The target is an ADF-H domain-containing protein from Tracheophyta.

Target sequence: APKARFVARRSESTSVQQLARPLAEYMGLPASQYSVLDAERIERVDESTFRCYVYRFRFFALEVCPVLLVRVDEEPNGCCIRLLSCKLEGSPLVEAQNDKFSASMVNRVFCNSSSEGSTLQQLTSDATIEVIQSLALSWLHL

Starting minibinder: MAKKIIIDWKDFEDLLKIAKKNNPKEYKKFEKEIKKIQKEIKESNEDIEIEMVHKGGGGNVDELMLILFLALYFIFYSS

Predicted starting complex, target first:
């Protein structure tokens, strides 16, 4: 069957001058402080893994709540945030769609010096988002 | 070779705000653009790649949520 692949890529950088804290101190903060997620509820599953209940949104007559399982790994110059799974909660009709797509997201956050001898630091966030969905004919006629 | 469709984040960024406010009547503001994408998908009988371009604003979660909304729209309301 045909598939649809939604892709988004994004990179943002911010210059930071005269850091108030060492980078290692920022990277040691709880993962919820690094989260770019605007979630109503975040539950820690284990040391590096979090379950995020994002927010409910209305899709016409259906309520949908995406639930994200996210892993945060520390790296020498930053961290790597990975989406392990995305599952939709709601009515049985909504939850039936979980078999029809897969989602991935990787967000790397890191700090580099702009040049040797400079007090400027550059904080960069690189993200890639991918959703792959089956285009089964029966679903196209709903 | 997959057919490639490019969409602009700006055309859809308010859709999530409408969905969060639970106001389905305002979805009509986006219907023209969504129907255009649906037509391109229906005219192709092959794999489709949809690239969303973004020039600032919003978080990574907002982009994921918008993509999920559009994917659900294409499943449930294609005509």
């Amino acid at each position: 069957a045909p598939k649809a692949r939604f892709v988004a890529r994004r990179s943002e950088s911010t210059s930071v001058q005269q850091l108030a804290r060492p980078l290692a101190e920022y990277m040691g903060l709880p993962a919820s402080q690094y989260s770019v997620l605007d979630a109503e509820r975040i539950e820690r599953v284990d040391e590096s893994t979090f379950r995020c209940y994002v927010y409910r949104f209305r899709f016409f007559a259906l309520e949908v709540c995406p639930v994200l399982l996210v892993r945060v790994d520390e790296e020498p110059n930053g961290c790597c945030i990975r989406l392990l799974s995305c599952k939709l909660e709601g009515s049985p009709l909504v939850e039936a769609q979980n078999d029809k797509f897969s989602a991935s997201m990787v967000n790397r956050v890191f700090c580099n010096s702009s040049s040797e001898g400079s007090t400027l630091q550059q904080l960069t966030s690189d993200a890639t988002i991918e959703v792959i969905q089956s285009l089964a004919l029966s679903w196209l006629h709903l | 070779m997959a057919k490639k469709i490019i969409i602009d984040w700006k055309d859809f960024e308010d859709l999530l705000k409408i969905a969060k406010k639970n106001n389905p009547k305002e979805y009509k503001k986006f219907e023209k653009e969504i129907k255009k994408i649906q037509k391109e998908i229906k005219e192709s009988n092959e794999d489709i790649e949809i690239e969303m371009v973004h020039k600032g604003g919003g978080g990574n979660v907002d982009e994921l949520m918008l993509i999920l909304f559009l994917a659900l729209y294409f499943i449930f309301y294609s005509s």

All structures and binding effects described here are computed predictions rather than measurements.

The first design makes two binder mutations, I37L in helix 2 and M52I in strand 2. Ile37 has no lasting target contact, while Met52 pairs its backbone with target Val7. For this variant, predicted affinity improves, and it becomes the parent. Leu37 also lacks a steady contact, and Ile52 keeps the pairing. Helix 3 trades some contacts, with Met65 gaining target Phe57 and Leu68 gaining target Pro66. Beta-branched isoleucine may steady the strand, but neither mutation can be credited alone.

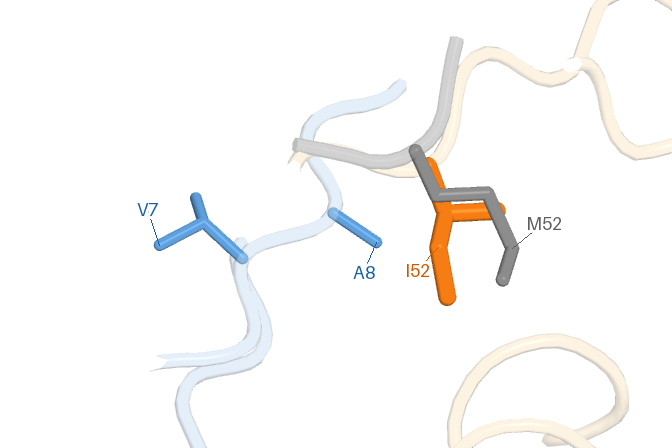
M52I beside target Val7 and Ala8, with the old side chain gray, the new one orange and target residues blue. The close-ups each come from a single predicted structure, whose polar contacts are dashed; the text follows the consensus of the predictions, so the two can differ.

L16Q and K20R alter helix 1, where Leu16 grazes target Tyr55 and Lys20 rests against it. Modelled binding goes down, so the parent stays. Both new residues meet Tyr55 much as before, leaving the result unexplained by their contacts. Polar glutamine may support the binder's fold less well than leucine.

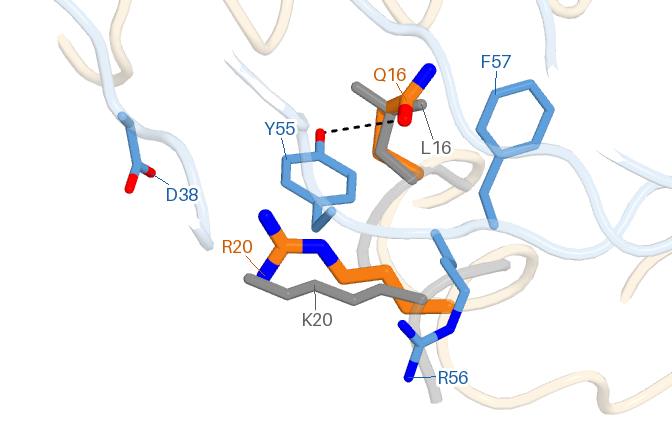
K20R and L16Q with target Asp38, Tyr55, Arg56 and Phe57.

Y27L replaces a helix 2 tyrosine that hydrogen-bonds to the backbone of target Arg58 and lies against target Phe60. The mutant's predicted binding is diminished, and it is set aside. Leu27 holds neither contact, probably because it lacks both the hydroxyl and the reach of the aromatic ring.

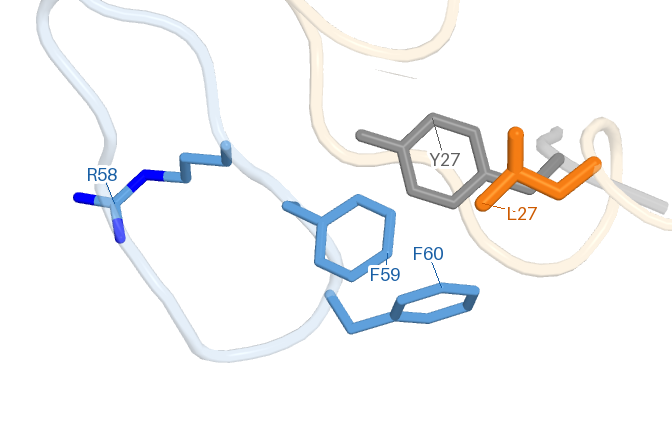
Y27L with target Arg58, Phe59 and Phe60.

L72I and Y73P fall in helix 3. Leu72 sits among target Phe57, Phe59, Val64, Leu88 and Gln97, and Tyr73 touches target Phe59 and Phe60. For this pair, computed affinity declines sharply, and neither is kept. Ile72 retains only Leu88, while Pro73 still meets both rings. Proline likely disturbs the helix, and isoleucine may fit the hydrophobic patch poorly, though their effects cannot be separated.

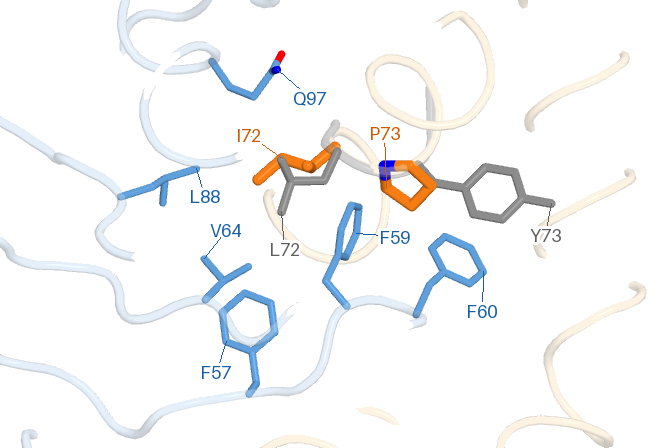
L72I and Y73P among target Phe57, Phe59, Phe60, Val64, Leu88 and Gln97.

A19W changes a helix 1 alanine that touches target Phe57 and shares a backbone hydrogen bond with target Arg58. Binding is predicted to go down steeply, and the parent stands. Trp19 still contacts Phe57, but both it and binder Tyr27 lose their bonds to the Arg58 backbone. The bulky indole probably prevents the close approach that alanine allows.

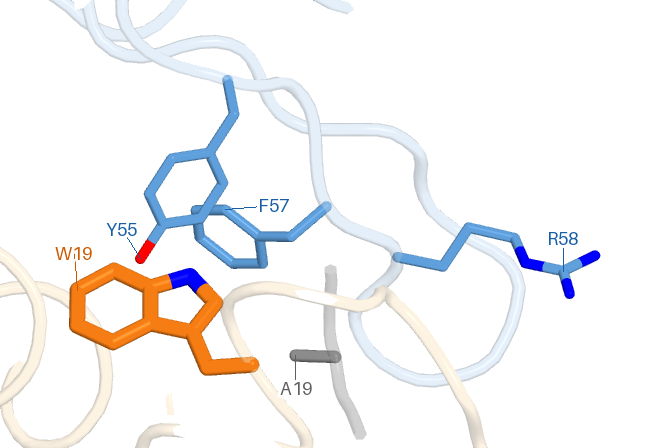
A19W beside target Tyr55, Phe57 and Arg58.

The next design combines H54E and I67W. His54, in a loop, leans on and hydrogen-bonds to target Arg10, while Ile67 in helix 3 contacts target Phe6 and Val131. The mutant's expected binding is greatly diminished, and both mutations are dropped. It cannot be placed reliably on the target, so its contacts are unknown. Tryptophan may be too large to fit between the helix and the target's strands, though losing the histidine could also matter.

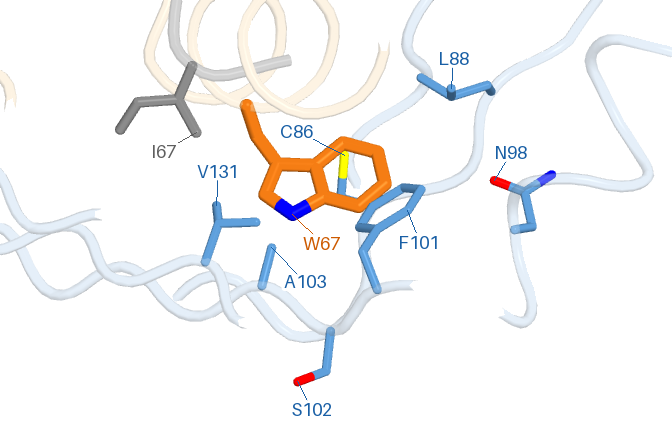
I67W, with the variant laid onto the parent's pose, near target Cys86, Leu88, Asn98, Phe101, Ser102, Ala103 and Val131.

I48V shortens a strand 2 residue whose backbone pairs with target Lys3 and Arg5. For the I48V variant, predicted affinity improves, making it the new parent. Val48 makes the same hydrogen bonds, so the contacts do not explain the gain. Valine retains a strong preference for strands and may simply fit more easily.

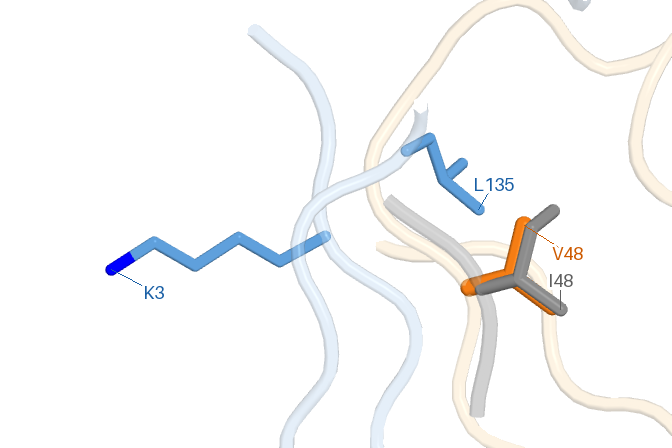
I48V with target Lys3 and Leu135.

K20R now comes with F69Y. Lys20 rests on target Tyr55, and Phe69 in helix 3 lies against target Phe57 and Phe59. Computed binding goes down, leaving the parent in place. Both positions keep their partners and Arg20 adds a salt bridge to target Glu40, but binder Tyr27 loses target Phe60. A hydroxyl may be unwelcome among these nonpolar rings, although K20R appears in an earlier unfavorable design and could contribute.

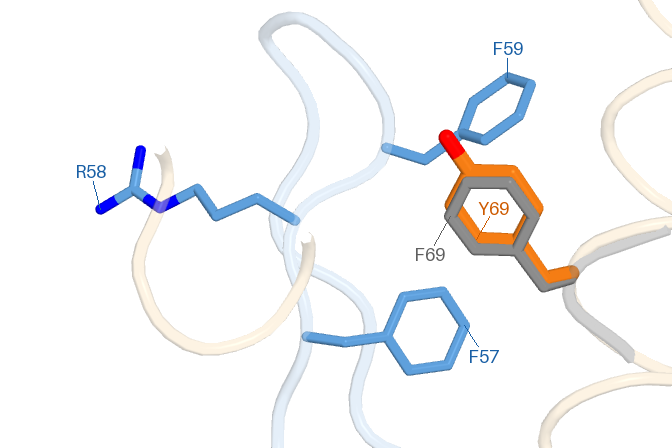
F69Y beside target Phe57, Arg58 and Phe59.

F74I replaces a helix 3 ring that touches target Phe6 and Trp139. This mutant has diminished predicted binding and is not carried forward. Ile74 reaches only Phe6, and more distant contacts lapse, including the bond from binder Ala19 to target Arg58. Phenylalanine's span between the two aromatic residues probably helps seat the helix.

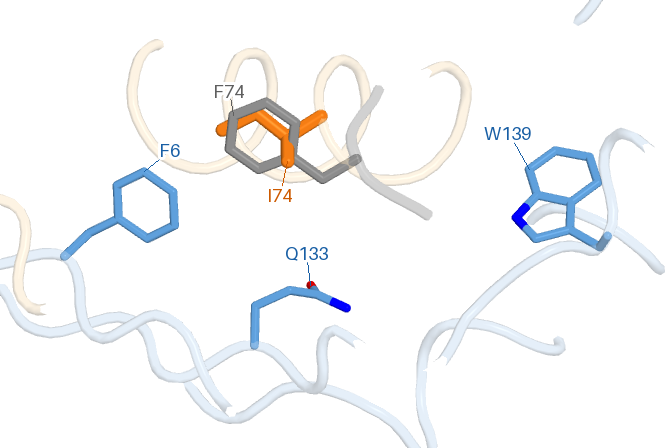
F74I with target Phe6, Gln133 and Trp139.

A71V enlarges a helix 3 alanine whose backbone hydrogen-bonds to target Gln133. For this variant, modelled affinity holds about steady, and the parent keeps alanine. Val71 preserves the bond and adds packing against target Phe6, Phe101 and Gln133. Valine's lower helix propensity may offset the extra contact.

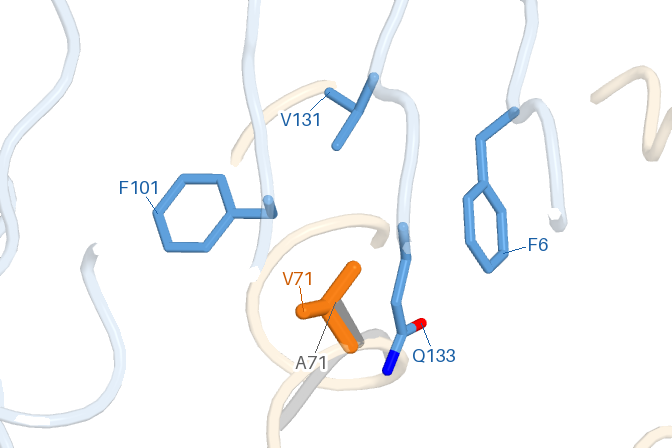
A71V among target Phe6, Phe101, Val131 and Gln133.

I67F is paired with Y77L. Ile67 contacts target Phe6 and Val131, and Tyr77, just beyond helix 3, contacts target Phe59 and Phe60. Predicted binding goes down markedly, and the design is discarded. Phe67 now meets target Phe6, Val7, Ala8 and Ile129, while Leu77 has no stable partner. The binder shifts, and helix 1 loses contacts with target Tyr55, Phe57 and Arg58. Added bulk at position 67 may displace the binder, with the missing ring at 77 possibly compounding the effect.

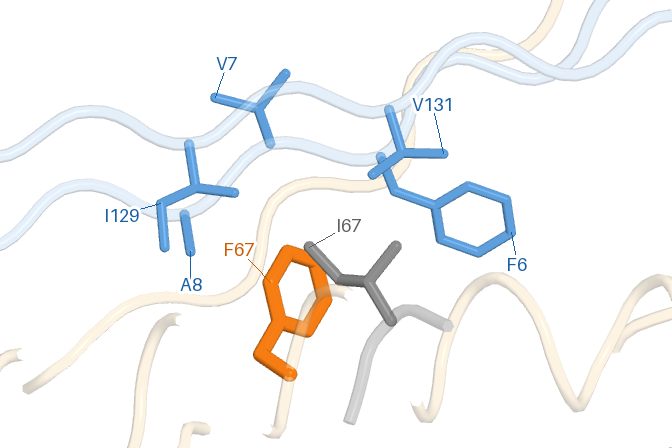
I67F with target Phe6, Val7, Ala8, Ile129 and Val131.

E51K reverses the charge of a strand 2 residue that only brushes target Val7 and Arg9. The mutant's computed binding is diminished, so glutamate stays. Lys51 settles against Val7, and binder Gly59 loses its backbone bond to target Arg10. A positive charge is plausibly disfavored beside this arginine-rich target strand.

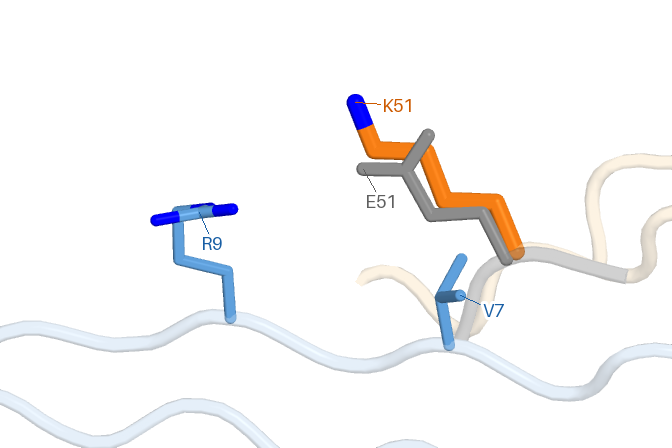
E51K beside target Val7 and Arg9.

Another design joins V48I with I75L. Val48 pairs with the backbone of target Lys3 and Arg5, and Ile75 in helix 3 touches target Gln97 and Lys100. For this variant, expected affinity declines, and the parent is retained. The strand pairing persists, while Leu75 exchanges Gln97 for target Gln133. Undoing I48V could account for the decline, so the effect of leucine remains uncertain.

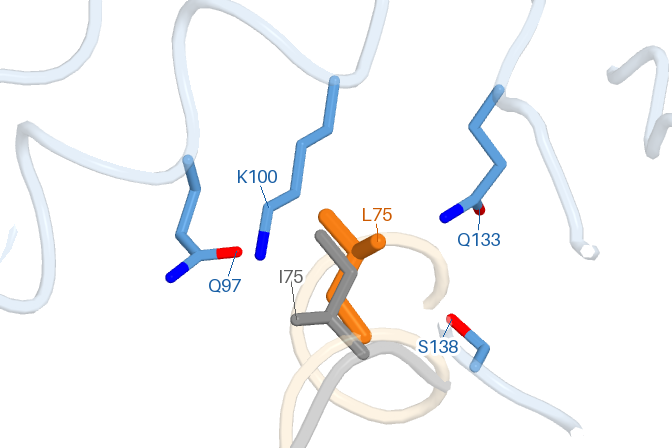
I75L with target Gln97, Lys100, Gln133 and Ser138.

Q38S and E46Q change helix 2 and the following loop. Gln38 lies on target Trp139, while Glu46 skims target Pro2 and Leu135. Binding is predicted to go down, and neither mutation is adopted. Ser38 loses Trp139, Gln46 makes only glancing contacts, and binder Tyr77 leaves target Phe59 and Phe60. Serine is probably too short to cover the indole, though removing a negative charge near target Lys3 may also count.

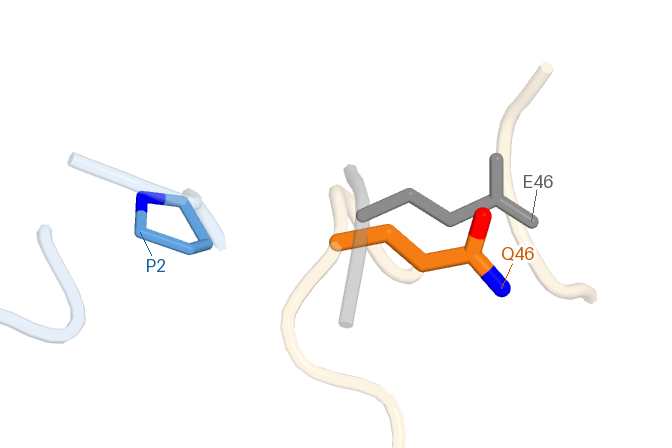
E46Q beside target Pro2.

I67F next accompanies Y73I in helix 3. In the parent, Ile67 touches target Phe6 and Val131, and Tyr73 touches target Phe59 and Phe60. The mutant's modelled binding is greatly diminished, and the parent is unchanged. Phe67 again trades Val131 for target Val7, Ala8 and Ile129, and Ile73 keeps only Phe59. The binder moves, carrying its Ala19 from target Phe57 and Arg58 to Phe59 and Phe60. This again suggests limited room at position 67, although no design changes it alone.

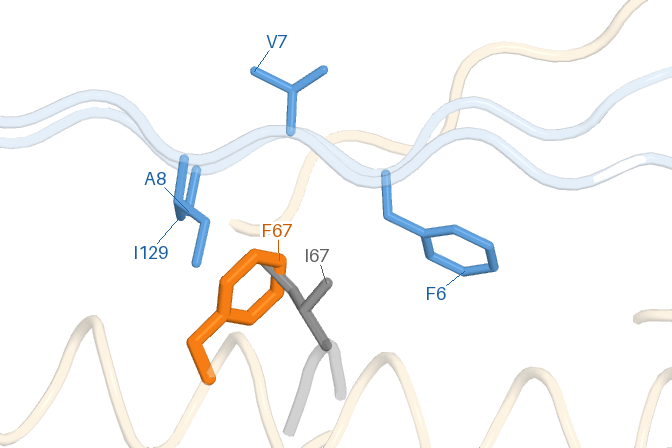
I67F, with the parent laid onto the new pose, near target Phe6, Val7, Ala8 and Ile129.

Y73M and S78Y alter helix 3 and the tail after it. Tyr73 rests on target Phe59 and Phe60, and Ser78 on target Trp139. For this pair, predicted affinity declines steeply, and both are left out. Met73 holds only Phe59, while Tyr78 stays on Trp139. The binder repositions, separating its Glu63 from target Ala8 and its Leu68 from target Pro66. Every replacement of Tyr73 fares badly, suggesting that its ring helps set the pose, but each comes with a second mutation.

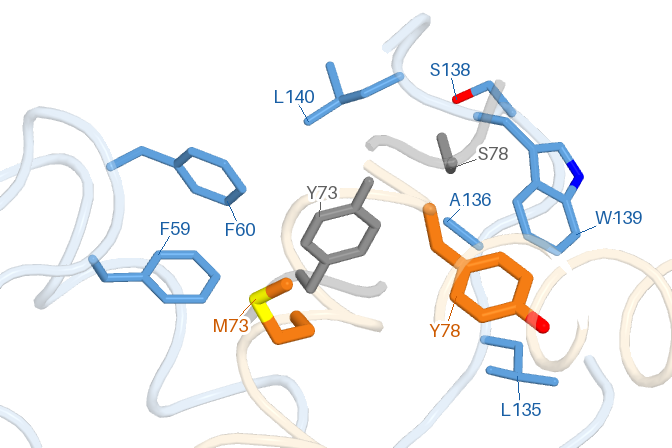
S78Y and Y73M with target Phe59, Phe60, Leu135, Ala136, Ser138, Trp139 and Leu140.

The best design carries I37L, I48V and M52I. It is predicted to bind far better than the starting minibinder, with a confidently modelled interface.

Final sequence: MAKKIIIDWKDFEDLLKIAKKNNPKEYKKFEKEIKKLQKEIKESNEDVEIEIVHKGGGGNVDELMLILFLALYFIFYSS

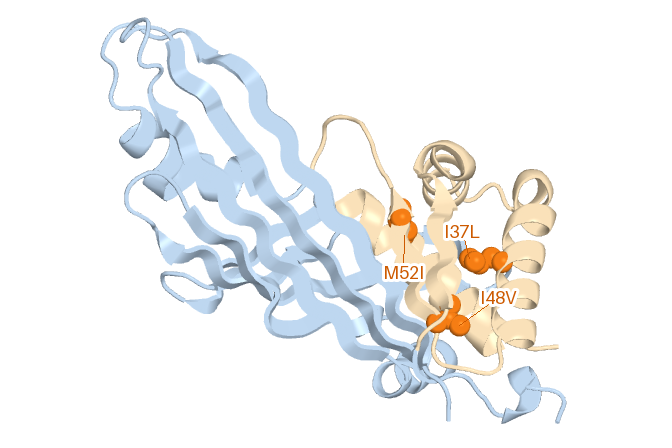
The final complex, with the target pale blue, the binder pale orange and the side chains from I37L, I48V and M52I as orange spheres.

The predictions favor a binder that pairs a strand with target Lys3, Arg5 and Val7 and lays a hydrophobic helix across the neighboring surface. Beta-branched residues suit that strand, as in binder Val48, Ile50 and Ile52. Acidic residues complement the target's arginines: binder Glu49 and Glu63 form salt bridges with target Arg5 and Arg10, and glutamate is preferred to lysine at binder position 51.

On the helix, binder Leu64, Met65, Ile67, Leu68 and Leu72 supply the aliphatic packing. Binder Tyr27, Phe69, Tyr73, Phe76 and Tyr77 bring rings to the target's cluster of Phe57, Phe59 and Phe60. Binder Phe74 spans target Phe6 and Trp139, the latter also covered by binder Gln38, and the small binder Ala19 permits backbone bonding to target Arg58.

Single mutations give the clearest predicted warnings, against great bulk at binder position 19, loss of the ring at 27 or 74, and a positive charge at 51. Paired mutations argue less directly against aromatic residues at 67 and against replacing Tyr73. Extra packing alone, as with A71V, need not raise predicted affinity, and the favored changes are conservative ones that preserve the strand pairing and the contacts around the target's phenylalanine cluster.